The target is a protein-tyrosine-phosphatase from Pseudomonadota.

Target sequence: MFVCTGNICRSPTAHALLAHKARAAQLEVDSAAISDEERGNPPDPRSVAEARRRGIEMPAHRARQVRASDFERFDTIVGMTGQHCAALRRLAPAGTAHRIHLLTDFADGLSGDVPDPWYGDRQAFVEAFDLIERGVDGLLAKLTAPDRA

Starting minibinder: QLISNEKLERLYEKYKGRYKPAVEFWSMIYEFDYQGLITDEQLDYLDKKVRKRMMEHRAEARRR

Modelled complex:
């Protein structure tokens, strides 16, 4: 499950990318928000447009907040930033905090946060999309690896 | 077959007043562009207007 602040730009992008790339693997993919500010809203149309330019269909998803039950349902819970991961640790039920990861930790040579593109221009969305794709590719490789190494 | 600037402005004025309708208009203009019903120039112009309006809506919501 992917998590950002509003669940309209970054986490829906990661959700769409993994769902697209992992179709044959039958993985359960979802996304959610730390805040309720966008609850019930569709993905940002700029994120949808960027996905379409890349041949990726954005899921029919509406923004929702993270729930405690998500930590039991999903083996892997991924924040877009360190602040998202910190918020997730505060929400995590006992014994589930080990499921929390930072997206960029899955990509060799990548570190830090995925910037919030909401206040930016088209280039900000392109750059965020590129960073998220690198992290999702690394995550998918780990999820489908026959061995731990 | 392009949608006129005049019709697009009327749609914007109809939808701009509240957050959720403004989000729907924003989604509509990106869909229109994807289908070739408006030009990139028309999209860019309207996108700038909607973005400014969305920032105003967020500022208004934070005062609550």
């Amino acid at each position: 499950m992917f998590v950002c602040t509003g669940n309209i730009c970054r986490s829906p992008t990661a959700h769409a990318l993994l769902a697209h790339k992992a179709r044959a693997a039958q993985l359960e993919v979802d996304s959610a928000a730390i805040s309720d500010e966008e609850r019930g809203n569709p993905p940002d149309p700029r994120s949808v447009a960027e996905a379409r330019r890349r041949g990726i269909e954005m899921p029919a998803h509406r923004a929702r907040q993270v729930r405690a039950s998500d930590f039991e349902r999903f083996d892997t819970i991924v924040g877009m930033t360190g602040q998202h991961c910190a918020a997730l640790r505060r929400l995590a039920p006992a014994g589930t905090a080990h499921r929390i990861h930072l997206l960029t930790d899955f990509a060799d040579g990548l570190s830090g946060d995925v910037p919030d593109p909401w206040y930016g221009d088209r280039q900000a969305f392109v750059e965020a999309f590129d960073l998220i794709e690198r992290g999702v590719d690394g995550l998918l490789a780990k999820l489908t690896a026959p061995d731990r190494a | 077959q392009l949608i006129s600037n005049e019709k697009l402005e009327r749609l914007y004025e109809k939808y701009k007043g509240r957050y959720k309708p403004a989000v729907e208009f924003w989604s509509m203009i990106y869909e229109f562009d994807y289908q070739g019903l408006i030009t990139d120039e028309q999209l860019d112009y309207l996108d700038k207007k909607v973005r400014k309006r969305m920032m105003e809506h967020r500022a208004e919501a934070r005062r609550r």

All structures and binding effects here are computed from modelled interfaces, and none is measured.

We begin with W26→T + S27→F in the binder's second helix, and the predicted effect is strongly negative. In the starting design, our reference, W26 lies against target P45 and R46, while S27 only grazes that proline. After the replacements, the binder cannot be placed reliably on the target. Losing the ring at 26 could be responsible, as could crowding from the new ring at 27. We keep neither.

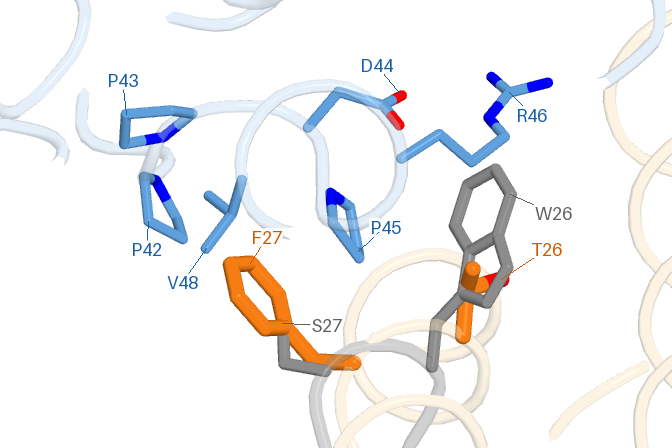
W26→T + S27→F near target P45 and R46, with old side chains in gray, new ones in orange and target residues in blue. Each close-up shows one of several predicted models, with close polar atoms joined by dashes; the text goes by what most predictions agree on, which may be fewer bonds.

Next comes M54→I, in the third helix, which leaves predicted binding about the same. The methionine rests on target W118, whereas the isoleucine finds no lasting partner. Elsewhere, binder Y19 and K20 gain hydrogen bonds to target N41, and binder W26 reaches target D44. Some packing against target E38 and A49 disappears, along with a hydrogen bond to the backbone of target G120. These changes may offset each other, and the reference stays.

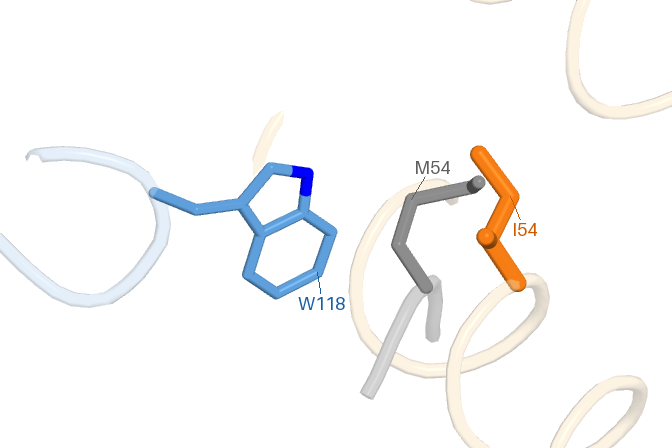
M54→I beside target W118.

With Y34→E, we get a large predicted loss. Binder Y34 leans on target R52, and with glutamate there the complex has no dependable arrangement. An acid facing an arginine looks attractive on paper, but arginine also offers a flat guanidinium group and a hydrocarbon stem to an aromatic ring. That surface contact seems more useful here than an added charge, so Y34 stays.

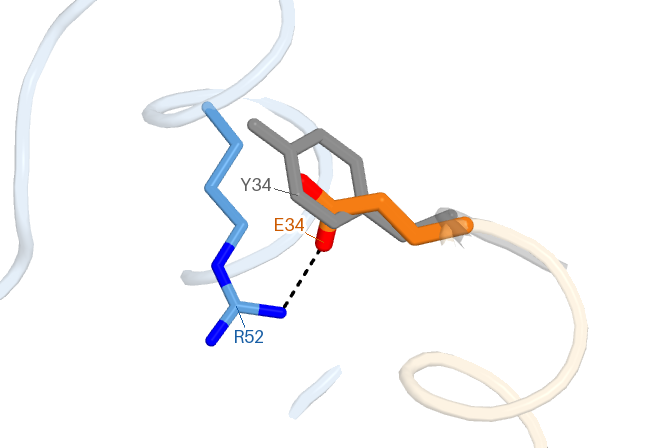
Y34→E beside target R52.

The design Y19→H + K20→Y is expected to hurt. In the reference, Y19 both lies against target E38 and hydrogen-bonds to it, while K20 brushes target R39 and N41. The shorter histidine may fail to reproduce the tyrosine's interactions, but the new binding geometry is uncertain, and either replacement could be at fault. Both are dropped.

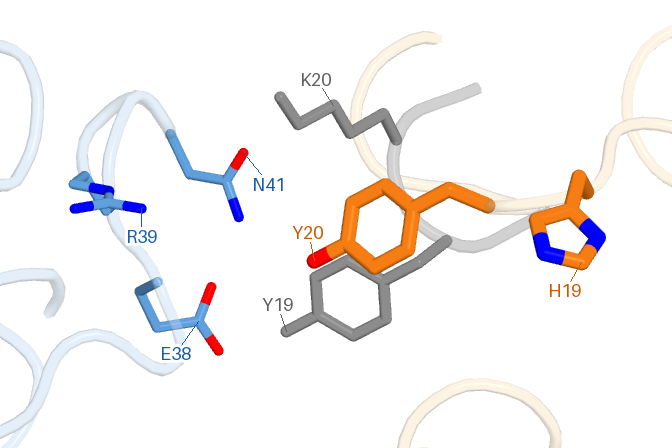
Y19→H + K20→Y, laid onto the reference pose, with target E38, R39 and N41.

What about E31→R + D47→E? The prediction is a large loss. Binder E31 forms a salt bridge with target R52, and binder D47 only skims target R46. No trustworthy placement emerges for the variant. Putting a positive charge opposite the target's arginine is a plausible cause, although we cannot separate it from the change at 47. The reference stands.

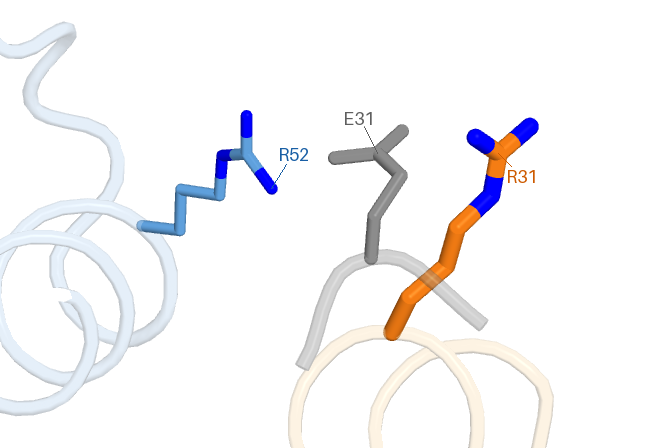
E31→R beside target R52.

Now take M55→I in the third helix, which is expected to help. Isoleucine contacts the same aromatic residues as methionine, target W118 and Y119. Nearby, binder R62 trades its hydrogen bond to target Y119 for a salt bridge with target E37. A compact, less flexible hydrophobic side chain may fit these rings better, and the new charge pair may contribute. This design becomes the reference.

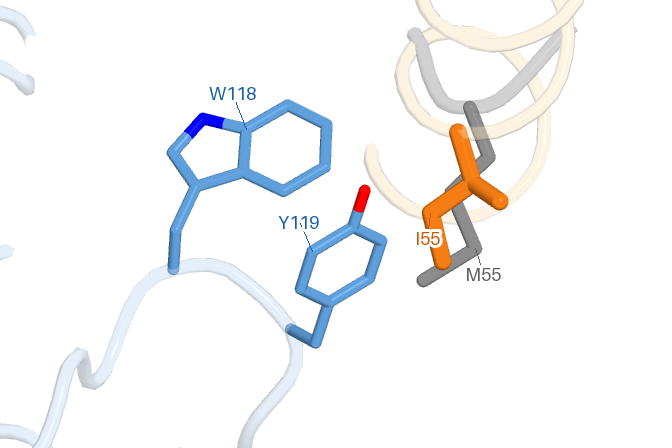
M55→I with target W118 and Y119.

On that background we return to M54→I, and the predicted effect is negative. Methionine's contact with target W118 dwindles to a glancing one. Binder K20 gains hydrogen bonds to target N41 and the R39 backbone, and binder V23 meets that same asparagine. However, binder Y19 loses its packing against target E38, and binder R51 its bond to the backbone of target G120.

Isoleucine, branched close to the backbone, appears to reach the tryptophan poorly from this position. That was tolerated next to M55 but is costly next to I55, so a replacement's effect can depend on its neighbours. We retain M54.

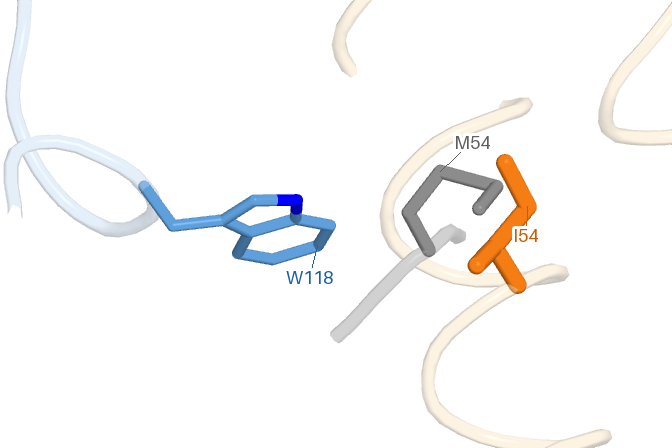
M54→I beside target W118.

For I55→Y + R58→Y, the predicted loss is large. In the reference, both side chains touch target W118, with I55 also meeting target Y119 and R58 forming a salt bridge to target E38. The variant's position on the target is unresolved. Two tyrosines remove a positive charge and may crowd the target's own rings, though we cannot apportion the damage. Neither goes forward.

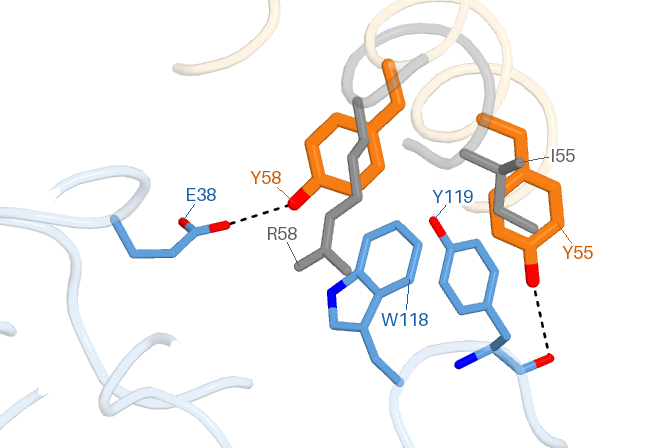
I55→Y + R58→Y with target E38, W118 and Y119.

The pair E31→V + R62→K is expected to hurt badly. It alters two salt bridges, from binder E31 to target R52 and from binder R62 to target E37, and yields no reliable complex. Valine cannot pair with a charge, while lysine stays positive but has less reach than arginine. Both designs that remove E31 fare poorly, which suggests that the acid matters, although neither tests it alone. The reference is unchanged.

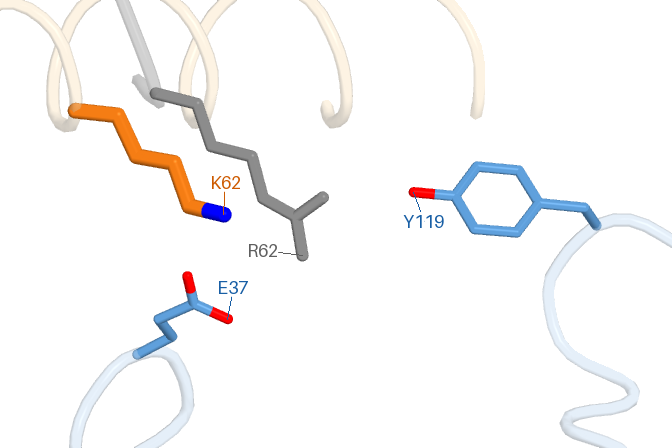
R62→K with target E37 and Y119.

Back in the second helix, W26→H gives a predicted gain. Histidine sits against target P45 and R46, just as tryptophan does. In addition, binder K20 gains a hydrogen bond to the backbone of target R39, and binder R51 settles against target R46. The smaller ring may preserve a flat contact surface, which the earlier threonine lacks, while letting its neighbours approach more closely. H26 joins I55 in the new reference.

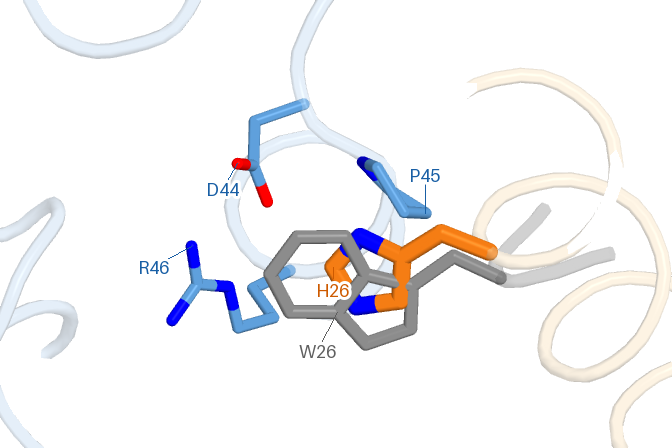
W26→H with target D44, P45 and R46.

One helical turn along, Y30→R has a strongly negative predicted effect. The tyrosine spans target P45, R46 and A49, whereas the arginine keeps only the proline contact. A broad ring apparently covers this stretch of target helix better than a flexible chain, and a positive charge near target R46 may add a penalty. We keep Y30.

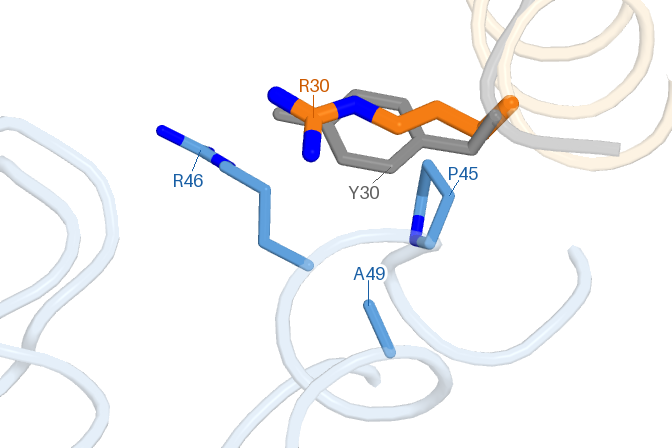
Y30→R with target P45, R46 and A49.

Consider E13→R + R51→M, for which the predicted effect is positive. Binder position 13 has no persistent contact before or after. Binder R51 hydrogen-bonds to the backbone of target G120, but it also lies against target R46, bringing two positive charges together. Methionine gives up the hydrogen bond, keeps the contact with target R46 and adds one with target W118.

Relief of repulsion, together with extra nonpolar contact, is a likely explanation, though neither replacement is tested alone. Both enter the reference.

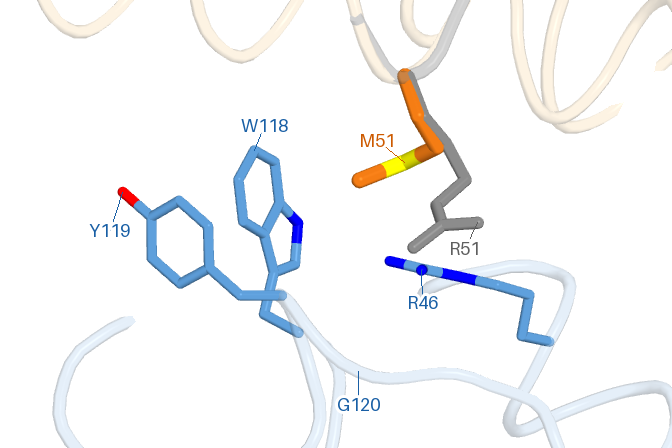
R51→M with target R46, W118, Y119 and G120.

With R18→S + M54→L, essentially no change is predicted. Binder position 18 is in a loop and does not engage the target as either residue. Leucine at 54 preserves methionine's contact with target W118, which suggests that its shape suits this spot better than isoleucine's does. The reference remains as it is.

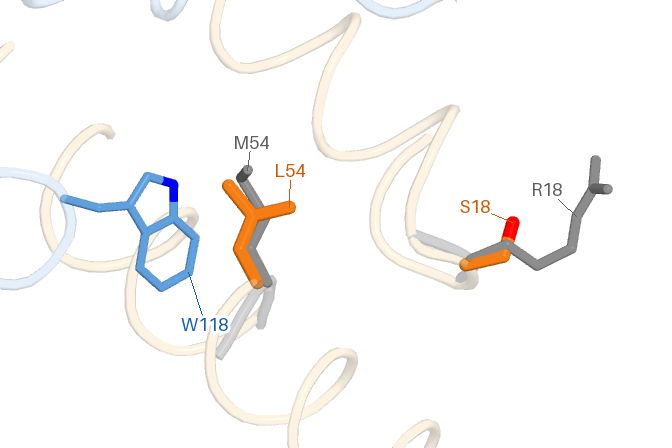
R18→S + M54→L, with target W118.

Taken alone, R18→S is expected neither to help nor to hurt. Again, neither side chain holds a contact with the target. Binder V23 loses touch with target P42, apparently at little cost, and the replacement is not adopted.

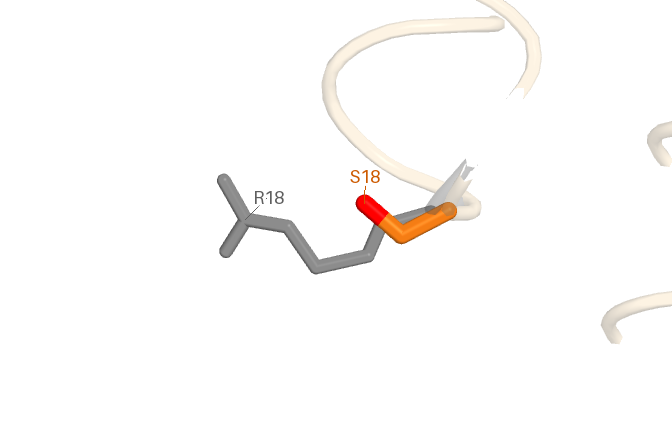
R18→S, with no target residue close enough to be drawn.

We turn to Y30→D + M51→V, and a large loss is predicted. In the reference, Y30 covers target P45, R46 and A49, and M51 links target R46 and W118. Both new side chains are shorter, and the variant cannot be positioned with any certainty. Lost contact surface is a reasonable explanation, with aspartate's negative charge seemingly unable to compensate, but the share of each replacement is unknown. We discard both.

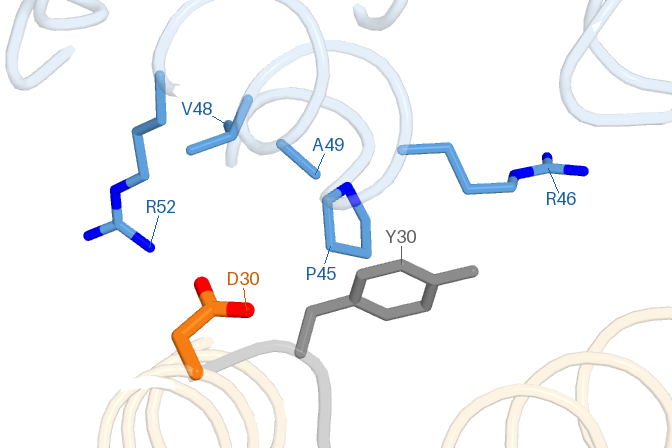
Y30→D, laid onto the reference pose, with target P45, R46, A49 and R52.

By itself, M54→L is neutral in the prediction. Leucine lies against target W118 as methionine does, so either hydrophobic side chain seems able to do this job. The reference keeps methionine.

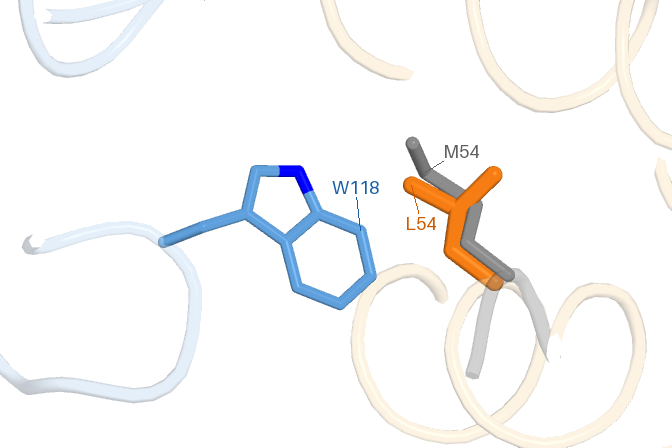
M54→L beside target W118.

The combination K16→S + M54→L makes no appreciable difference to expected binding. Position 16, in the binder's first helix, has no stable target partner as lysine or serine, and L54 once more meets target W118. With those contacts unchanged, the result is unsurprising, and neither replacement is kept.

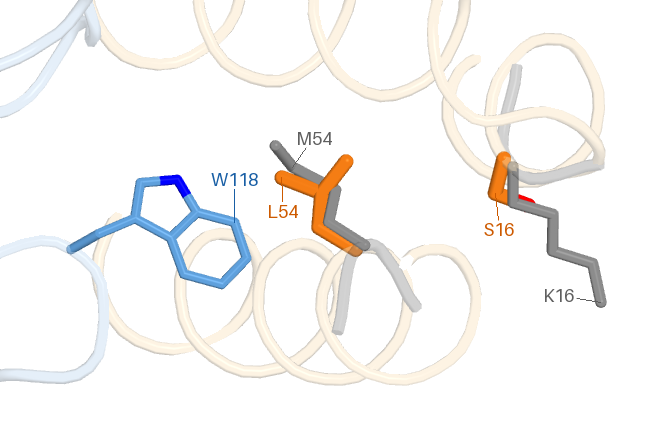
K16→S + M54→L, with target W118.

Then there is M51→A, which is expected to hurt greatly. Methionine reaches both target R46 and W118, while alanine only grazes the arginine and loses the tryptophan. Since alanine is also uncharged, avoiding repulsion is evidently not enough. This position seems to need the length to fill the space between the two target residues, and M51 stays.

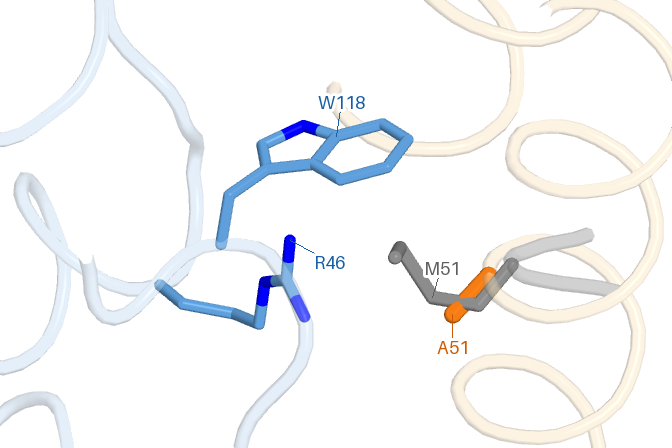
M51→A with target R46 and W118.

For D44→E, in the binder's third helix, the predicted effect is negligible. Neither acid makes a sustained contact with the target, so lengthening the side chain while keeping its charge presumably leaves the interface alone. It is not carried forward.

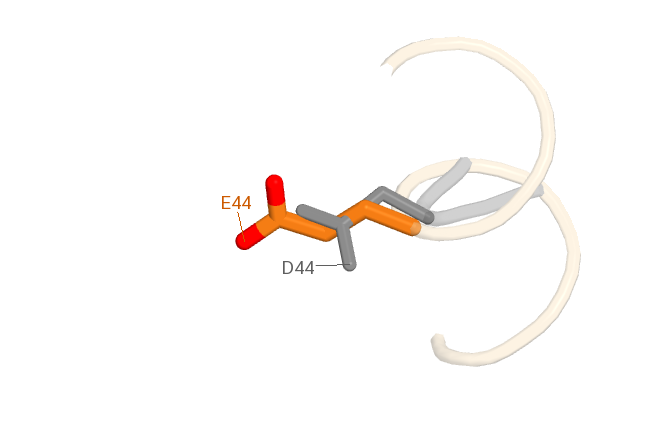
Binder D44→E, with no target residue close enough to be drawn.

The best design overall therefore carries E13→R + W26→H + R51→M + M55→I. It shows a large predicted gain over the start, and its interface is modelled with confidence.

Final minibinder: QLISNEKLERLYRKYKGRYKPAVEFHSMIYEFDYQGLITDEQLDYLDKKVMKRMIEHRAEARRR

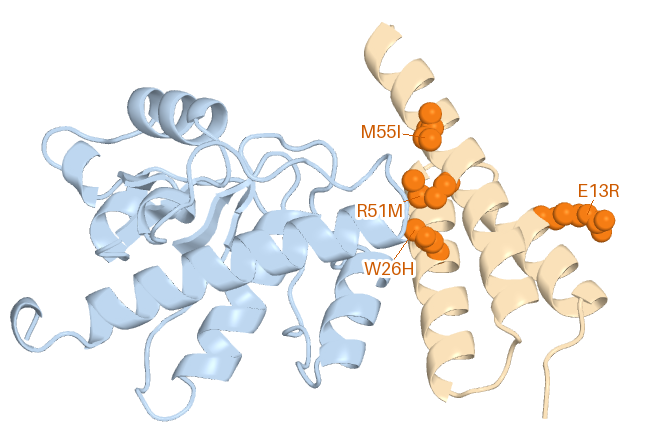
The whole final complex, with the target in pale blue, the binder in pale orange and side chains that differ from the start as orange spheres.

So what does this target want from a binder? Along the binder's second helix, the predictions favor rings against the target's helical surface: histidine over tryptophan at 26 against P45 and R46, tyrosine at 30 across P45, R46 and A49, and tyrosine at 34 against R52. Near the start of that binder helix, Y19 hydrogen-bonds to target E38, and V23 rests against target N41 and P42.

Along the third helix, they favor a hydrophobic cluster around target W118, with a particular shape at each position. That means a long, uncharged methionine at 51, methionine or leucine at 54, and a compact isoleucine at 55, which also meets target Y119. Around this cluster and the rings, the favored design keeps complementary charges, with binder E31 facing target R52, binder R58 facing target E38 and binder R62 facing target E37, although these three are only ever changed alongside another residue.

The predictions argue against arginine at binder position 30, glutamate at 34, alanine at 51, and isoleucine at 54 when 55 is also isoleucine. Less directly, they discourage positive charges facing target R46 and R52. The replacements tried away from the interface, at binder positions 16, 18 and 44, make little difference. Above all, the predictions favor keeping the target's proline, arginines and aromatic rings covered by side chains of fitting size and shape.